# Antibody Fv design against a TusA family sulfurtransferase

The target was a sulfurtransferase TusA family protein from Gammaproteobacteria.

Target sequence: MSAPIREFDVSGVAAPFYVLRAKQVLDQMAVGQILALTTDAPHAPREIRSLVEHLGHQLVSGEATGGSHRFMIRRL

Starting Fv, numbered sequentially along each chain: VH: EVKLEESGGGLVQPGGSMKLSCVASRFTKRLKLFNWVRQSPEKGLEWVAQIENLDGEIATHYAESVKGRFTISRDDSKSSVYLQMNNLRAEDTGIYYCTGSSFDNWGQGTLVTVSA VL: DIVMTQAAPSVPVTPGESVSISCRSSKSSSGFFFPLQLYWFLQRPGQSPQLLIYRVSDRQSGVPDRFSGSGSGTAFTLRISRVEAEDVGVYYCMQVPLFSITFGAGTKLELK

Predicted starting complex, target first:
Amino acid sequence: MSAPIREFDVSGVAAPFYVLRAKQVLDQMAVGQILALTTDAPHAPREIRSLVEHLGHQLVSGEATGGSHRFMIRRL
Amino acid sequence: EVKLEESGGGLVQPGGSMKLSCVASRFTKRLKLFNWVRQSPEKGLEWVAQIENLDGEIATHYAESVKGRFTISRDDSKSSVYLQMNNLRAEDTGIYYCTGSSFDNWGQGTLVTVSA
Amino acid sequence: DIVMTQAAPSVPVTPGESVSISCRSSKSSSGFFFPLQLYWFLQRPGQSPQLLIYRVSDRQSGVPDRFSGSGSGTAFTLRISRVEAEDVGVYYCMQVPLFSITFGAGTKLELK
């Protein structure tokens, strides 16, 4: 099964609210799908890693550009 | 720099209705989430309601004390967030503030007095 | 669901002293899947709330370093070293366990 990418931009939303929304989206996704999450939250690398580890998903990549973060998360 | 200004407060009788407004001086796409927080001498600060627009989907949340009586809404074309308050009670009296998801920018507040 | 308790309704101080303000949560959020979001605010007379501390211990931009936050589990502390007259006002803690938001009742810092 191909792993389609779902884009989700939560820029402008502070913790914990953007984390809760990311969890809600991941819960609705099919196994193997990838979430491309974009956020400007300053502590996002630690917060998203913690979410992904707690839920048992896979953090595929994380990039930072100009105060923005983009994470690729595989639903497992 | 975003400036928030609340308005619409005043005197109202118990059981009455009132609509508050919060206008943002620069309502950008990054201003996705707003809260109403009220303050009274008896209870201090008390969260009231939240509205969020993510990818065109509107989500709202309410404190249990106001659920069913208050409705939060937004009009992005007017850079505004609203709080419709119905069936008002004496305990709803207070200064009402709007603030964003980081709680680092607050308006000046608008006073609501519910009294016979 | 969560009650935030600030046991001291007021704390008298002399300028130059250090003081601590306590906040206790009725429920630990250490079992949740994301970091605790514990906030401290100062409200000076006639002013809107001012954010001081977020994420338990991170100072908001522009807040002097004599303000510091600490704590874990259910017990949190705001420390103010070398209190100044402009620090008087009511201090509130706040927690965001889910989508709901809960404030403590406040602790008034006042000059002796």

None of these binders was made or assayed; all structures and binding effects are predictions.

## 1. VH S102I

VH S102, in CDR-H3, only grazed target A14. There was reason to expect that S102I made binding much weaker. The mutant could not be placed reliably on the target, leaving no contacts to explain why.

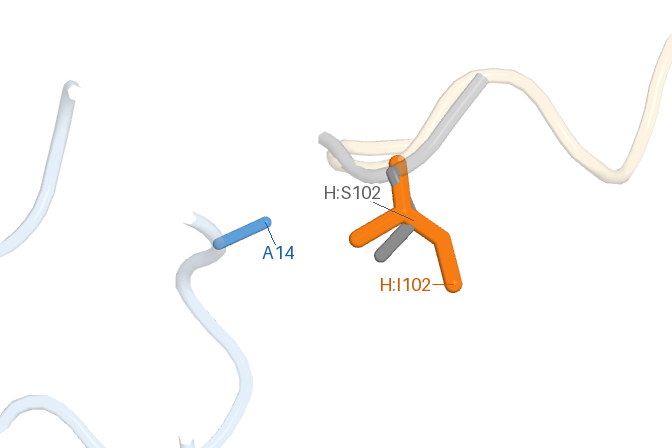
VH S102I beside target A14, with the old side chain gray, the new one orange and target residues blue. In every panel, a dashed line is a polar contact in that particular model; the discussion ignores those that don't recur across predictions.

## 2. VH S102E

The same serine at the edge of target A14 became glutamate. The mutant was predicted to bind less avidly than the baseline. E102 packed against A14, but that contact may not have repaid the cost of placing a carboxylate beside a nonpolar residue.

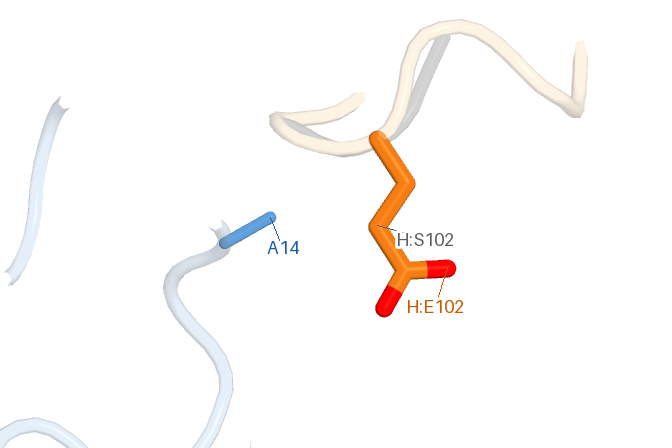
VH S102E beside target A14.

## 3. VL R55T

VL R55, in CDR-L2, packed against and hydrogen-bonded to target H43 and formed a salt bridge with E47, close to the like-charged R46. The computed takeaway for R55T was that binding held steady. T55 made no lasting contact, and VL F34 and Q37 lost packing on target L20 and A15, respectively. Relief of repulsion from R46 may have offset these losses.

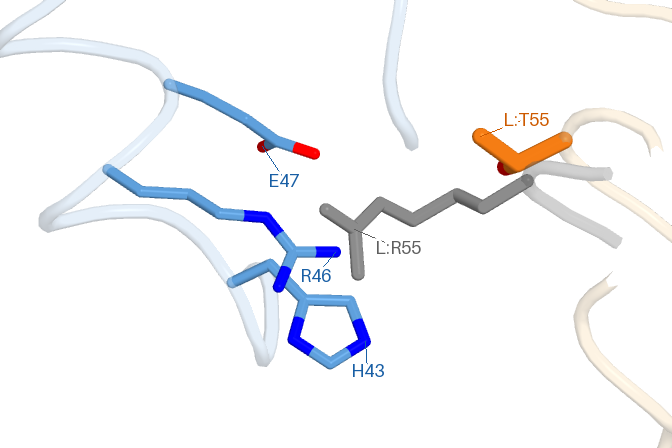
VL R55T with target H43, R46 and E47.

## 4. VL P35T

VL P35, in CDR-L1, rested against target E47. As modelled, P35T strengthened binding, and it became the baseline. T35 had no steady contact itself, but VH L33 and L54 gained packing on target V13, and VH S101 on F17, while hydrogen bonds to target D9 and H43 disappeared. Removing the rigid proline perhaps let the Fv settle differently.

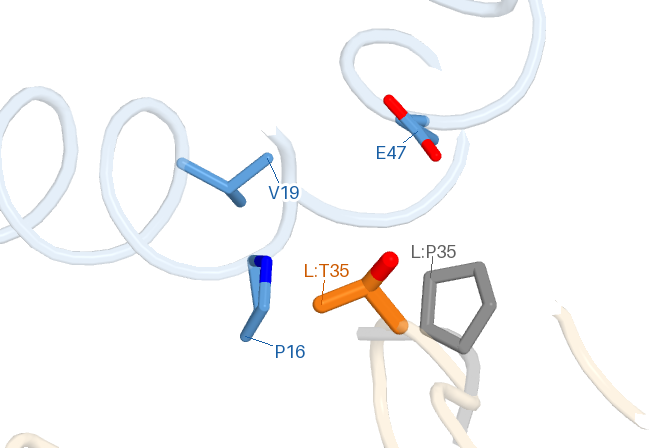
VL P35T with target P16, V19 and E47.

## 5. VH E52I

VH E52, in CDR-H2, formed a salt bridge with target R21. E52I rendered the binder neither more nor less potent in the prediction, and was set aside. I52 packed on target V13 and R21 as nearby contacts reshuffled, so nonpolar packing apparently substituted for the charge pair.

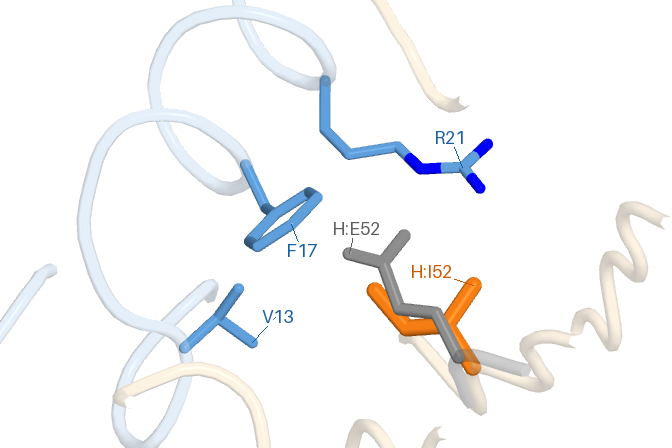
VH E52I with target V13, F17 and R21.

## 6. VL V96D

VL V96, in CDR-L3, packed on the helical target residues P16 and F17. There were grounds to expect far weaker binding from V96D. No dependable binding pose emerged, plausibly because a charge was costly to bury against two nonpolar rings.

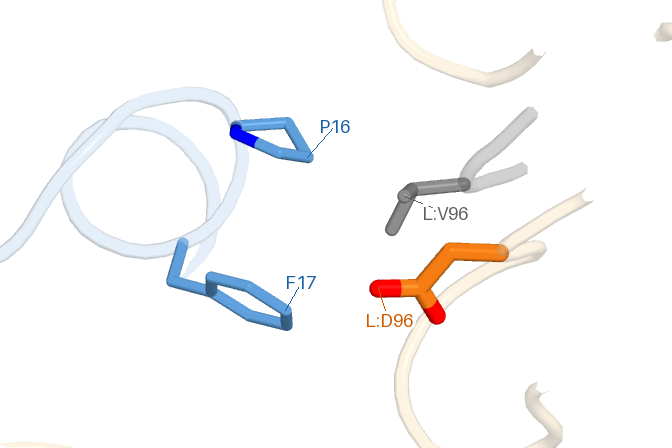
VL V96D with target P16 and F17.

## 7. VH E52I with VL F33Y/F99W

In the baseline, VH E52 paired with target R21, VL F33 in CDR-L1 had no steady contact, and VL F99 in CDR-L3 packed on target L20 and Q24. The triple mutant was expected to bind more avidly and became the new baseline.

I52 packed on target V13 and R21, Y33 reached L20, and the larger W99 ring spanned F17, L20, R21 and Q24. Broader coverage of this helix probably helped. E52I alone had been neutral, which suggested a role for the VL mutations, but neither was tried separately.

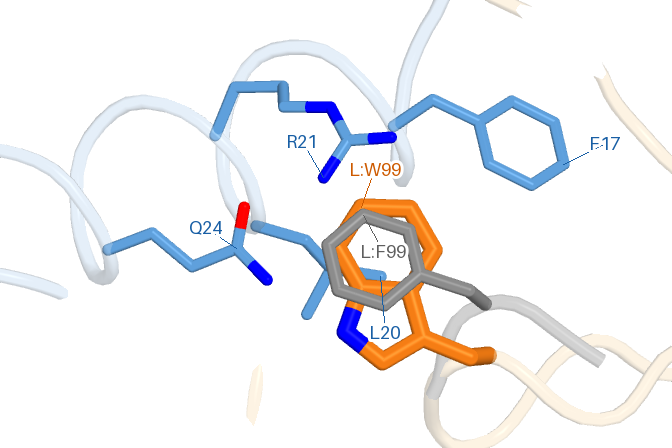
VL F99W with target F17, L20, R21 and Q24.

## 8. VL V96S

The valine against target P16 and F17 next became serine. The takeaway for V96S was that predicted binding deteriorated sharply. S96 scarcely reached either residue, and VL W99 lost target Q24. New contacts elsewhere did not compensate, suggesting that this spot needed nonpolar bulk.

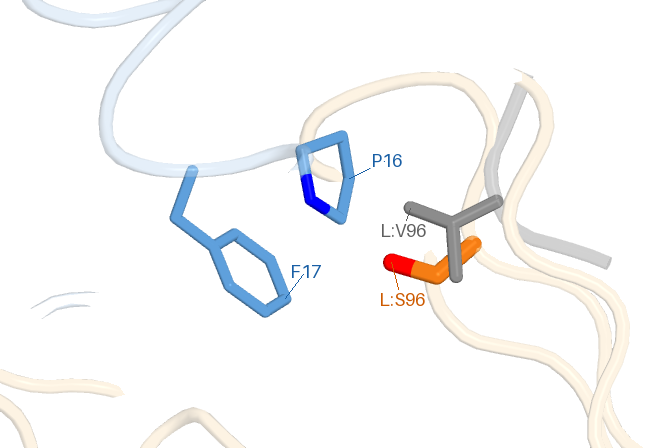
VL V96S with target P16 and F17.

## 9. VH S102T

Threonine added a methyl group to VH S102, which still only brushed target A14. In the model, S102T weakened binding. T102 remained just as peripheral, while VH S101 traded packing on target V13 for F17. As with isoleucine, a β-branched side chain may have suited this loop poorly.

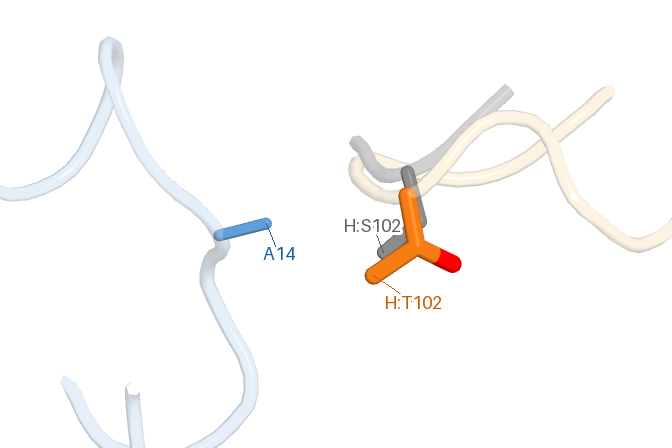
VH S102T beside target A14.

## 10. VL V96D

Aspartate again replaced the valine on target P16 and F17, now in the updated baseline. V96D rendered the binder far less potent by prediction. Again no reliable pose was found, consistent with this nonpolar patch disfavoring charge.

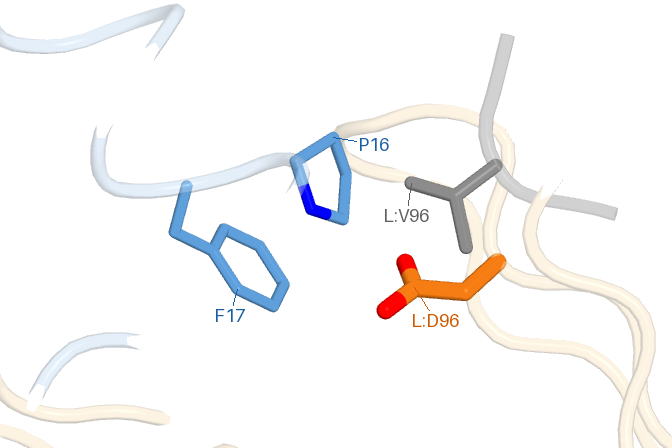
VL V96D in the updated baseline, with target P16 and F17.

## 11. VH L54I

VH L54, in CDR-H2, packed on target F8, V10 and R21. There was reason to expect that L54I made binding stronger, and it was carried forward as the baseline.

I54 kept F8 and V10 but released R21. Salt bridges appeared from VH K32 to target D9 and from VH E57 to target R6, and VH S101 hydrogen-bonded to the target G12 backbone. The altered branching may have seated VH better along the target's strand and adjoining loop.

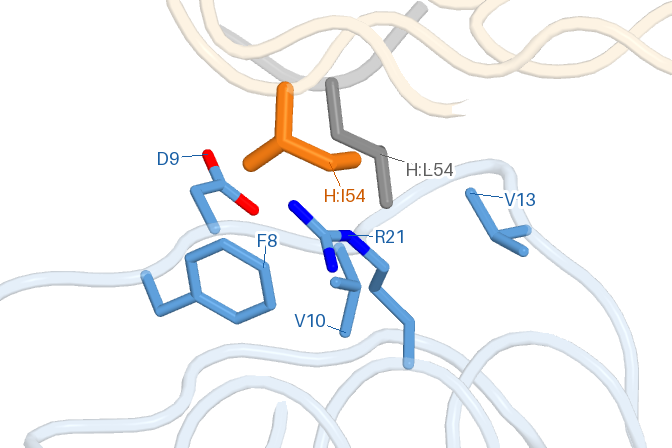
VH L54I with target F8, D9, V10, V13 and R21.

## 12. VL V96L

Leucine lengthened the side chain that packed on target P16 and F17. The mutant was predicted to bind less avidly than the baseline. L96 retained both contacts, so the contacts alone did not explain the decline; its shape may have fitted less well.

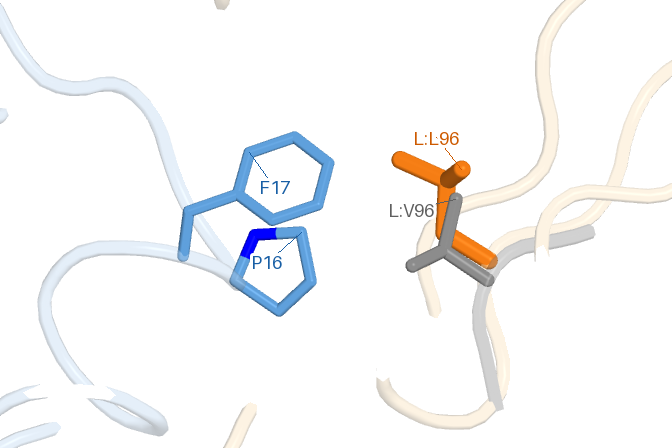
VL V96L with target P16 and F17.

## 13. VH S102R

The serine bordering target A14 became arginine. The modelled takeaway was that binding held steady, and the baseline stayed. R102 only skimmed target G12, A14 and D40, while VH S101 lost packing on V13. Tolerance of this long, flexible residue argued against a simple size limit.

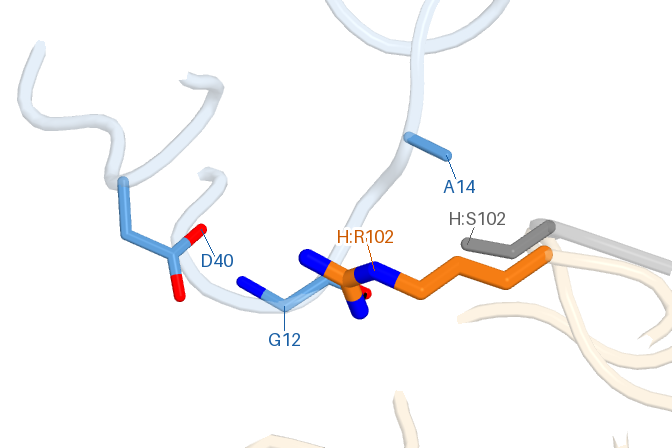
VH S102R with target G12, A14 and D40.

## 14. VL V96I

Isoleucine added one carbon to the valine on target P16 and F17. As computed, V96I left binding about as it was, and was not kept. I96 preserved both contacts, though VH S101 lost target V13. Unlike leucine, isoleucine shares valine's β-branch, which may have maintained the fit.

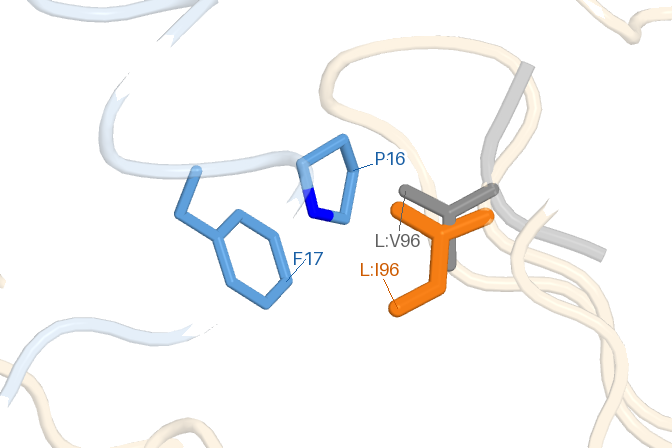
VL V96I with target P16 and F17.

## 15. VL L98G

VL L98, in CDR-L3, made only glancing contact with target L20. L98G rendered the binder neither more nor less potent in the model, so the baseline stood. G98 was equally marginal, implying that the leucine side chain had contributed little.

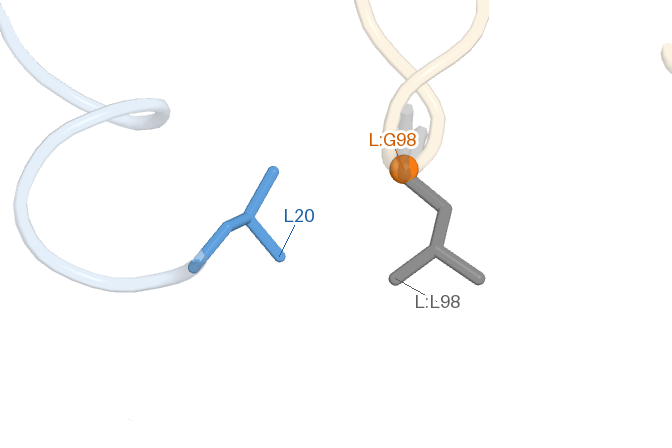
VL L98G beside target L20.

## Final design and what the target wants

The best design was the baseline from mutant 11, carrying VH E52I/L54I and VL F33Y/P35T/F99W. It was predicted to bind far better than the starting Fv.

Final sequences: VH: EVKLEESGGGLVQPGGSMKLSCVASRFTKRLKLFNWVRQSPEKGLEWVAQIINIDGEIATHYAESVKGRFTISRDDSKSSVYLQMNNLRAEDTGIYYCTGSSFDNWGQGTLVTVSA VL: DIVMTQAAPSVPVTPGESVSISCRSSKSSSGFYFTLQLYWFLQRPGQSPQLLIYRVSDRQSGVPDRFSGSGSGTAFTLRISRVEAEDVGVYYCMQVPLWSITFGAGTKLELK

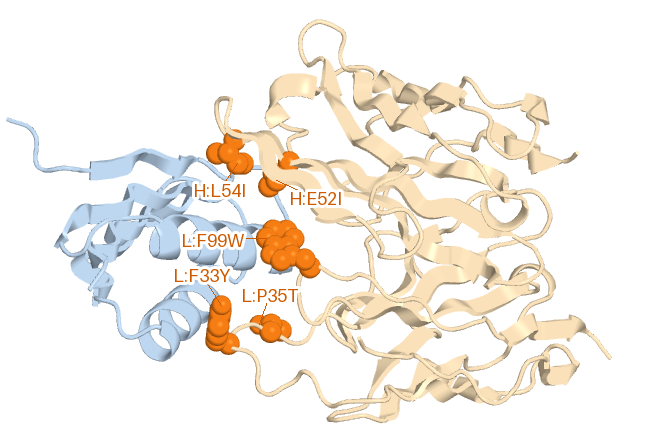
The final complex, with the target pale blue, the binder pale orange and side chains changed from the start as orange spheres.

The predictions favored nonpolar coverage of the target helix from P16 to Q24. Target F17 was surrounded by VH L33, Q50 and F103 and VL V96, W99 and I101. VL 96 did best with valine or isoleucine. Aromatics at VL 33, 34 and 99 covered the helical surface, with Y33 reaching target K23, L51 and H54 in the final model. VL 35 did better with threonine than proline, and T35 ultimately hydrogen-bonded to target E47.

On the VH side, isoleucines at 52 and 54 suited target V13, F8 and V10. Charged partners bordered this patch: VH R30 for target D40, K32 for D9, and E57 for R6 and R21. VH S101 and VL Y39 hydrogen-bonded to the backbone of the target loop spanning G12 to A15. The VL R55 and L98 side chains appeared dispensable.

The predictions argued against aspartate, serine or leucine at VL 96, and against isoleucine, threonine or glutamate at VH 102, where nothing tried improved on serine.